The target is Cytochrome c domain-containing protein.

Target sequence: MSFNHFRLATAAALIVLTGSLPAQAQPAAQLDGKALAFDRSKGNCLTCHEIKGGDSPGSIAPPLNDMKTRFPDRKELTAIIADETVRNPLTVMPPFGRNLILNEKEISAIVDFLYQL

Starting minibinder sequence: QFKFYFHGDNPEDIAKAIELFKEYLKEQGLENLSPKDYHIALMMFFGVMFAKDEETRESERKDLLEYIEKLKNQ

Computed backbone of the complex, before any changes:
Amino acid sequence: MSFNHFRLATAAALIVLTGSLPAQAQPAAQLDGKALAFDRSKGNCLTCHEIKGGDSPGSIAPPLNDMKTRFPDRKELTAIIADETVRNPLTVMPPFGRNLILNEKEISAIVDFLYQL
Amino acid sequence: QFKFYFHGDNPEDIAKAIELFKEYLKEQGLENLSPKDYHIALMMFFGVMFAKDEETRESERKDLLEYIEKLKNQ
Repeated sequence: MSFNHFRLATAAALIVLTGSLPAQAQPAAQLDGKALAFDRSKGNCLTCHEIKGGDSPGSIAPPLNDMKTRFPDRKELTAIIADETVRNPLTVMPPFGRNLILNEKEISAIVDFLYQL
Repeated sequence: QFKFYFHGDNPEDIAKAIELFKEYLKEQGLENLSPKDYHIALMMFFGVMFAKDEETRESERKDLLEYIEKLKNQ
């Protein structure tokens, strides 16, 4: 019975404990675009593209550099990753979105990563 | 395990690798993969065929073989 009257005092201590957590409460669905781009079961971009920070890149396709300058329209780059066969029917780049290899959030995270290159 | 590895990046090697991949799937009993599974496996197969060094090739081969076994057990 005596401990119920001190619960307000412990609320202040809980505020101190949570004061360092606002960023930790955010990441419910934060995707790592770099990890997705390098994941062999997802983006697997390094197999064909040279990417800064990637080991042993393939060279089947152009290097991924200056991507914000080369593709300033985010919707265009998103569409390319989703299905490059629209632009080039002979491409060997998988239609990552159309074939459900990457969902819309995963493509968006990869675009964020590519824009840092 | 695989008959050929490639060191070039020309279109003829890519076309040949696709032919070898289709033969590989047939040998594995995986001729009716969904487009999703087909393209994931194809990119892993390219990783093996076009790897620039043997350490990378062995890592990619391990991933490919694990994925293929997963598909066989579905």

Every structure and binding effect described here was computed, and none was measured.

The first trial made two substitutions in the starting binder, I18L and K36N. Ile18, in helix 1, only grazed target Val92, while Lys36, in helix 2, rested against target Leu100 and Ile101. The pair was predicted to diminish binding greatly, so the starting design remained the baseline, the best design so far. The variant could not be placed on the target with confidence. Asparagine may have been too short and polar to replace the hydrocarbon stem of lysine, but either substitution could have been responsible.

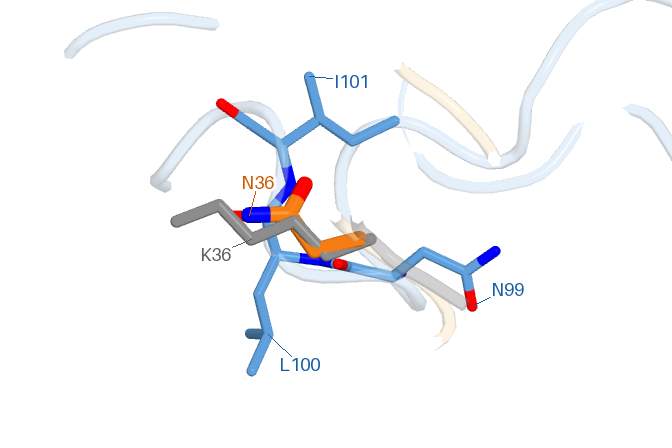
K36N near target Asn99, Leu100 and Ile101, with the variant laid onto the earlier pose (old side chain gray, new orange, target residues blue). The close-ups each come from a single predicted structure, whose polar contacts are dashed; the text counts only contacts that most of the models share.

Trial 2 reversed a charge with D53K, at a binder loop position where aspartate had hydrogen-bonded to target Ser56. This was predicted to boost binding, and the variant became the baseline. Lys53 formed a salt bridge with target Asp55 and lay against Ser56. Elsewhere, binder Phe46 gained contact with target Ile60 and Val92, and binder Glu60 bonded to target Thr47, although binder Asp9 lost its hydrogen bond to target Ser59. Replacing a like charge with an opposite one near Asp55 probably helped.

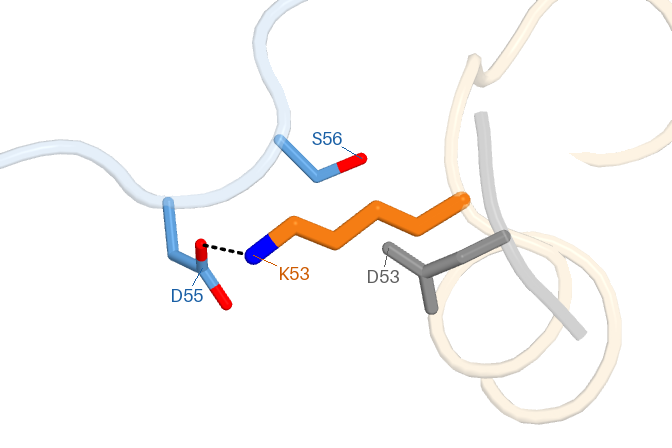
D53K beside target Asp55 and Ser56.

Trial 3 combined P35N and E60D. Pro35, in helix 2, touched target Asn99; Glu60, in helix 3, lay along target Arg40, paired with its charge and hydrogen-bonded to target Thr47. Predicted binding diminished sharply, and neither substitution was kept. Asn35 still touched Asn99 and Asp60 retained the salt bridge, but the packing against Arg40 and the bond to Thr47 disappeared. This suggested that reach mattered beyond charge, though losing the rigid proline may also have contributed.

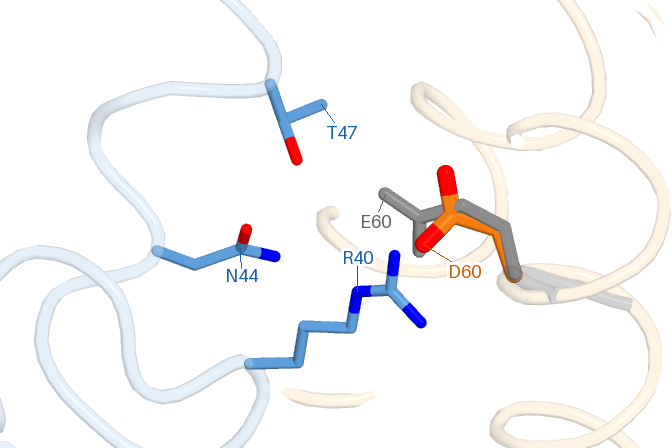
E60D with target Arg40, Asn44 and Thr47.

In trial 4, the substitutions were K16E and E60Y. Lys16, in helix 1, had no consistent contact with the target, whereas Glu60 engaged target Arg40 and Thr47. Together they were predicted to boost binding, and both entered the baseline. Tyr60 gave up the salt bridge but preserved the packing and the hydrogen bond, while binder Asp9 gained hydrogen bonds to target Ser59 and the backbone of target Ile60. An aromatic ring offers arginine a broad surface, a plausible source of the gain. Glu16 remained out of contact, but an indirect contribution could not be excluded.

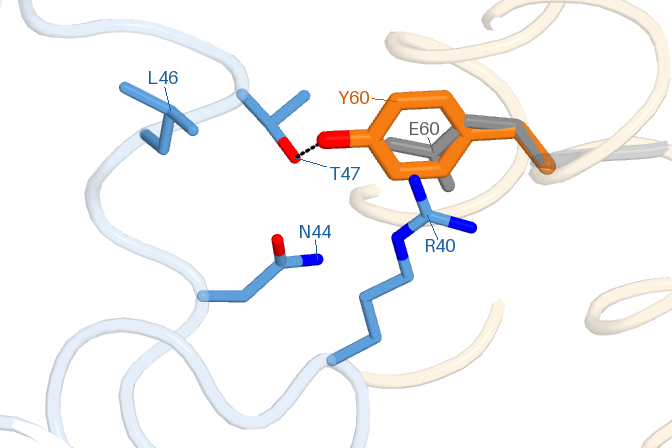
E60Y with target Arg40, Asn44, Leu46 and Thr47.

Trial 5 altered helix 3 with Y60F and D63N. Tyr60 had contacted target Arg40 and Thr47, and Asp63 had formed a salt bridge with Arg40. The combination was predicted to diminish binding and was dropped. Phe60 still lay against Arg40 but lacked a hydroxyl for Thr47, and Asn63 offered Arg40 a hydrogen bond without the charge attraction. Hydrogen bonds from binder Asp9 and the backbone of binder Ser59 also vanished. Weaker polar pairing was the likely cause, though the two effects could not be separated.

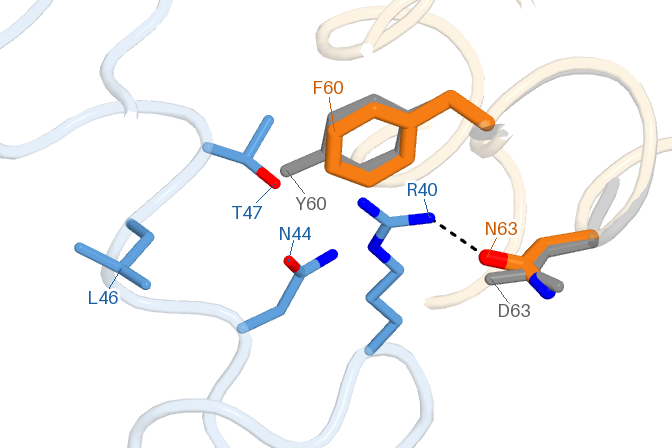
Y60F and D63N with target Arg40, Asn44, Leu46 and Thr47.

Next came S59V, in trial 6. The binder's Ser59, in helix 3, hydrogen-bonded to target Arg40 through both its side chain and its backbone. The substitution greatly diminished predicted binding, leaving the baseline unchanged. Valine touched Arg40 without making either bond, and binder Met44 lost contact with that arginine. A new hydrogen bond from binder Tyr60 to target Asn44 apparently could not make up for the serine hydroxyl.

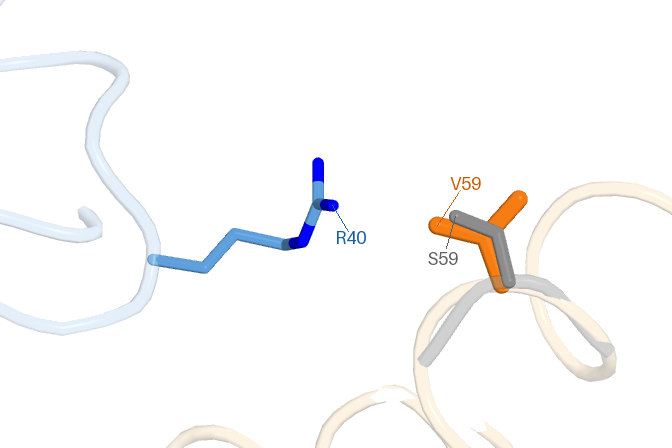
S59V beside target Arg40.

Trial 7 tested S59D, putting a negative charge in place of the same serine that bonded to target Arg40. Binding was predicted to diminish steeply, and serine stayed. Although aspartate often pairs well with arginine, Asp59 hardly reached it, and binder Asp9 lost its contacts with target Ile60. The site seemed to depend on the size and geometry of serine, which a complementary charge did not reproduce.

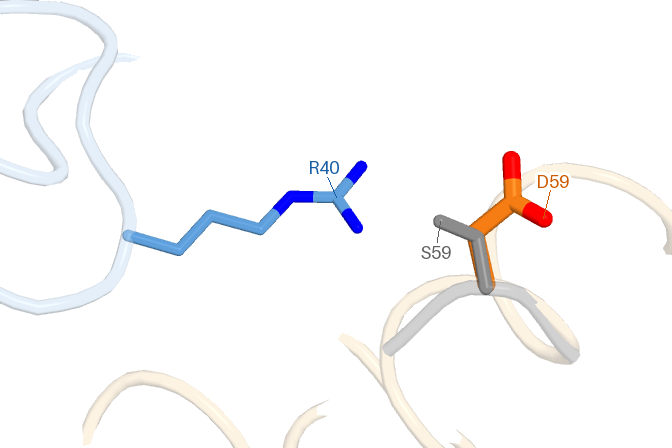
S59D beside target Arg40.

Trial 8 paired I18M with S59A, changing the isoleucine that brushed target Val92 and the serine that held target Arg40. These substitutions were predicted to diminish binding severely and were discarded. Met18 found no lasting contact, Ala59 only skimmed Arg40, and binder Met44 again separated from the arginine. I18M may have shared the blame, but every replacement for binder Ser59 had removed the hydroxyl, making its loss the simplest common explanation.

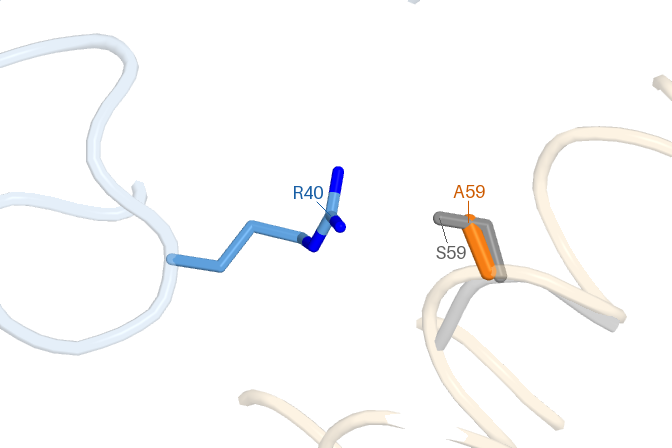
S59A beside target Arg40, with the old binder laid onto the new pose.

Two lysines changed in trial 9, through K36I and K53L. Lys36 leaned on target Leu100, while Lys53 paired with target Asp55 and touched Ser56. Modelled binding diminished greatly, so both lysines were retained. Ile36 still met Leu100, and Leu53 contacted Ser56 and added a backbone hydrogen bond to it. However, the salt bridge was gone, as were the hydrogen bonds from binder Asp9. These polar losses may explain the result, though neither substitution was tested alone.

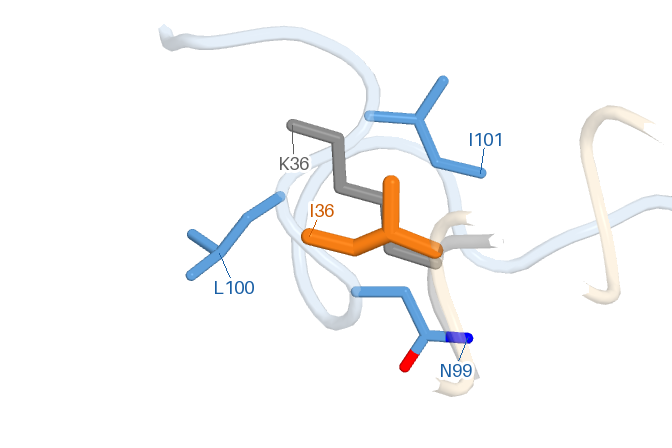
K36I near target Asn99, Leu100 and Ile101.

Trial 10 introduced I40L in helix 2, where isoleucine fitted against target Ser41 and Ile101. The substitution was predicted to diminish binding by a wide margin and was not kept. Leucine maintained contact with Ser41 but lost Ile101; binder Lys36 also parted from target Leu100, and binder Met44 from target Arg40. Because leucine and isoleucine differ only in branching, the result pointed to a need for a particular shape, with consequences for neighboring contacts along the helix.

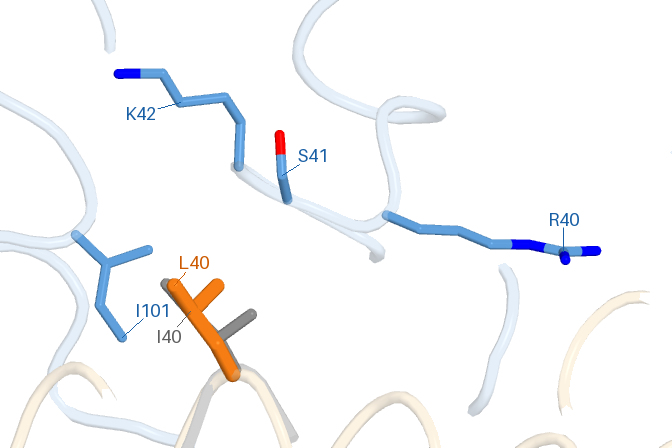
I40L with target Arg40, Ser41, Lys42 and Ile101.

In trial 11, K36S shortened the binder side chain that rested on target Leu100. Predicted binding diminished, and the baseline held. Ser36 made only glancing contact with target Asn99, Leu100 and Ile101, and binder Met44 lost its packing against target Ser41. Lysine probably served here through its long nonpolar stem, which can cover hydrophobic residues while leaving the charged tip in water.

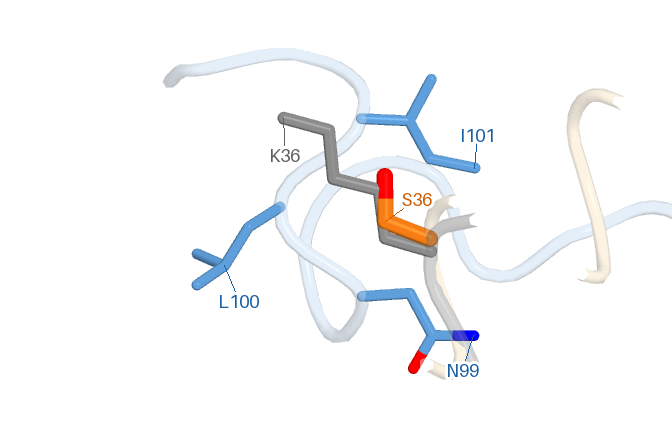
K36S near target Asn99, Leu100 and Ile101.

Trial 12 made H39L in helix 2. Histidine had sat against target Pro94 and Pro95 and hydrogen-bonded to target Asn99. Binding was predicted to stay about the same, and the baseline kept His39. Leucine packed against target Pro94, Asn99 and Ile101, giving up Pro95 and the hydrogen bond. The new nonpolar contact may have roughly balanced those losses.

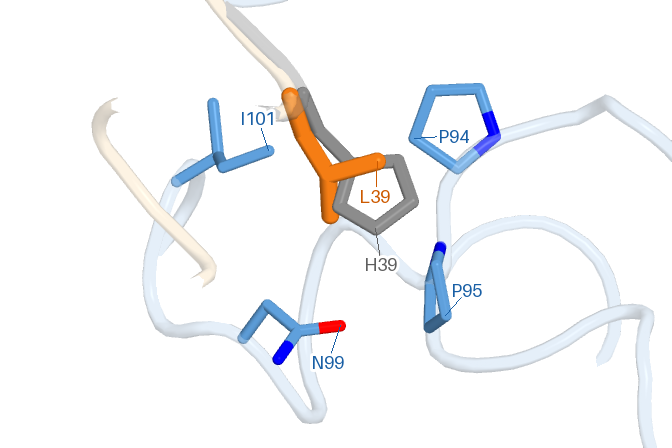
H39L with target Pro94, Pro95, Asn99 and Ile101.

Farther along helix 2, trial 13 tested F46I, replacing a ring that touched target Ile60 and Val92. This substitution was predicted to boost binding and was carried into the baseline. Ile46 settled against target Thr47 instead, while binder Asp9 lost its hydrogen bonds and binder Lys53 its contact with target Ser56. The smaller, branched side chain may have fitted more comfortably, but the contacts alone did not explain the gain.

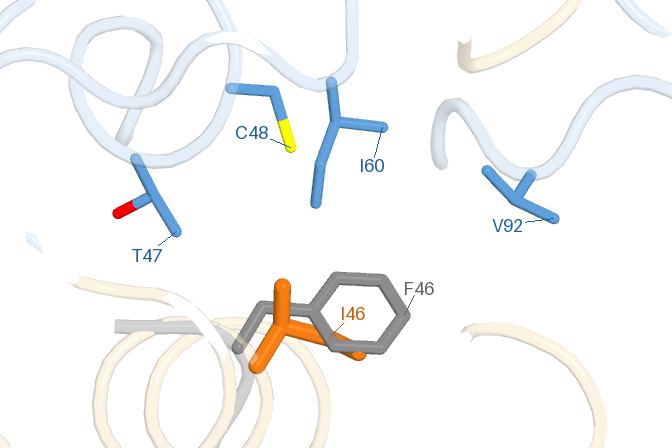
F46I with target Thr47, Cys48, Ile60 and Val92.

Trial 14 combined L20E with I46F. Leu20, in helix 1, had no regular partner on the target, and Ile46 lay against target Thr47. The pair diminished predicted binding and was set aside. Phe46 returned to target Ile60 and Val92, while Glu20 stayed off the interface. The result agreed with the preceding trial's preference for isoleucine, although an added cost from L20E remained possible.

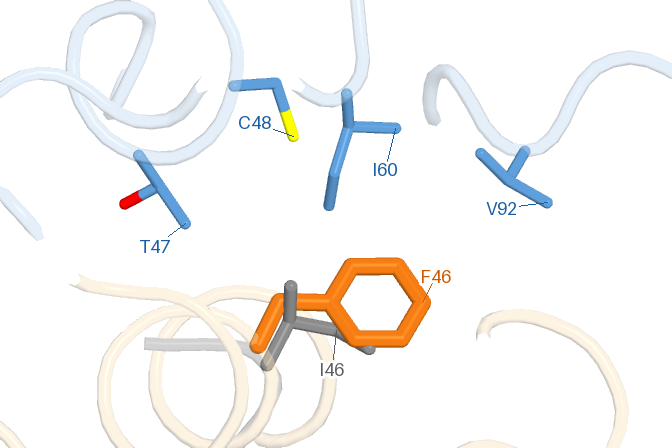
I46F with target Thr47, Cys48, Ile60 and Val92.

Trial 15 placed F6P in a binder loop, at a residue with no persistent target contact. The substitution was predicted to diminish binding, so phenylalanine remained. Proline made no such contact either, and the only change, renewed packing of binder Lys53 against target Ser56, did not account for the loss. Proline may have constrained the loop unfavorably, or the ring may have supported the binder's own fold.

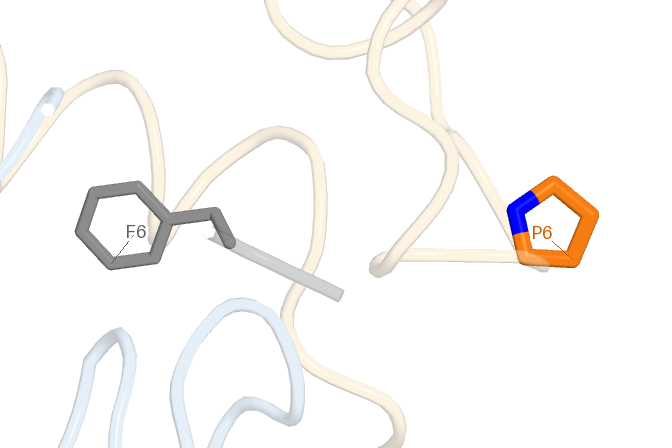
F6P, with the old binder laid onto the new pose and no target residue close enough to draw.

Trial 16 joined F6I with D63Y. Phe6 lay outside the interface, whereas Asp63 formed its salt bridge with target Arg40. Computed binding diminished drastically, and the variant was rejected. No reliable bound arrangement emerged, so its contacts were unknown. Exchanging the arginine's charged partner for a bulky ring was a plausible cause, but the previous trial suggested that removing Phe6 could also carry a cost.

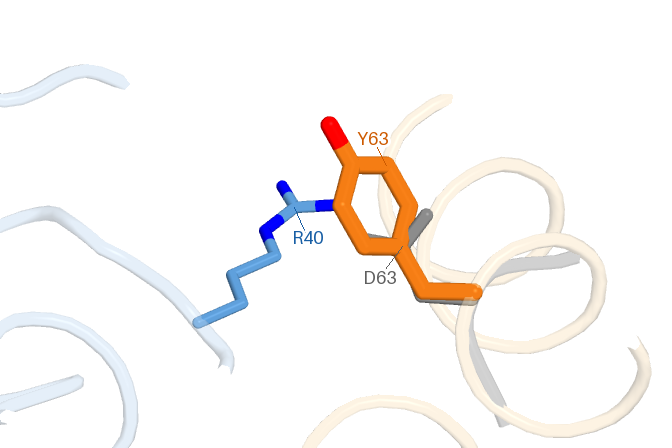
D63Y near target Arg40.

In trial 17, M43H replaced a helix 2 methionine that nestled against target Pro94. It was predicted to diminish binding greatly, and Met43 stayed. Histidine still touched Pro94 and added a hydrogen bond to the backbone of target Val92, but binder Ile14 lost contact with that valine. A rigid, polar ring probably suited this nonpolar patch less well than flexible methionine, since a new hydrogen bond need not repay the cost of shedding water.

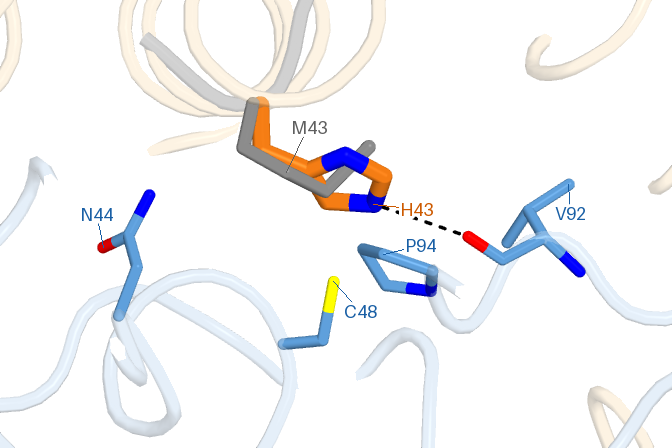
M43H with target Asn44, Cys48, Val92 and Pro94.

Trial 18 added a hydroxyl through F2Y, at a binder loop position that did not consistently touch the target. Predicted binding was essentially unchanged, and the substitution was not adopted. Tyr2 also stayed clear of the interface, presumably leaving its hydroxyl without a target partner.

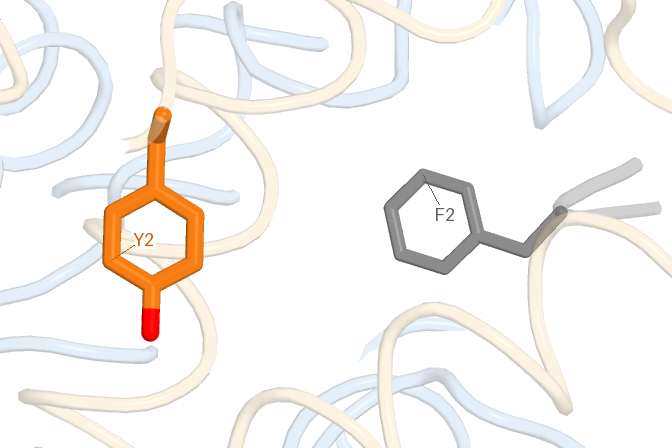
F2Y, with the old binder laid onto the new pose and no target residue near enough to show.

Trial 19 tested N10D, at another binder loop residue without a stable target contact. The predicted effect on binding was about neutral, and the baseline stood. Asp10 likewise found no partner, so its charge was probably too far from the target to matter.

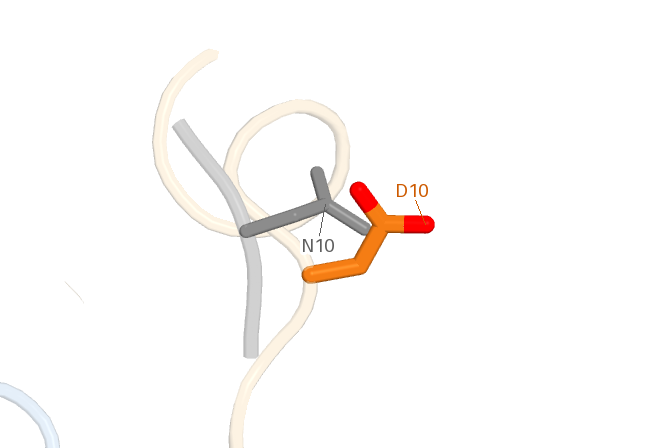
N10D, with no target residue within drawing range.

The best design overall came from trial 13 and carried K16E, F46I, D53K and E60Y. Together these substitutions were predicted to boost binding greatly over the start, and the interface was modelled with confidence.

Final minibinder sequence: QFKFYFHGDNPEDIAEAIELFKEYLKEQGLENLSPKDYHIALMMFIGVMFAKKEETRESYRKDLLEYIEKLKNQ

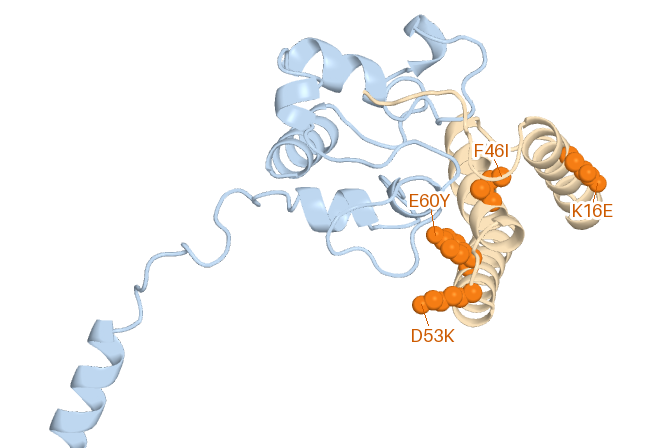
The whole final complex, with the target pale blue, the binder pale orange and side chains that differ from the start as orange spheres.

The predictions favored a binder whose helix 3 surrounded target Arg40 with complementary partners: a small hydrogen-bonding serine at 59, a negatively charged aspartate at 63, and a tyrosine at 60 that covered the arginine while bonding to target Thr47. In the preceding loop, they preferred lysine to aspartate at 53, near target Asp55, although that salt bridge was not among the final model's contacts.

Along helix 2, the predictions favored well-fitted nonpolar surfaces: the long stem of Lys36 against target Leu100 and Ile101, branched Ile40 against target Ser41 and Ile101, flexible Met43 against target Pro94, and compact Ile46 against target Thr47. Position 39 accepted histidine or leucine. Binder Ile14, Met44 and Phe50 supplied further packing but were never varied. The changes to avoid, by these predictions, were replacing binder Ser59, stripping polar partners from target Arg40, shortening residue 36, shifting the branch at 40, placing a polar ring at 43 and putting proline at 6, even though that position lay outside the interface.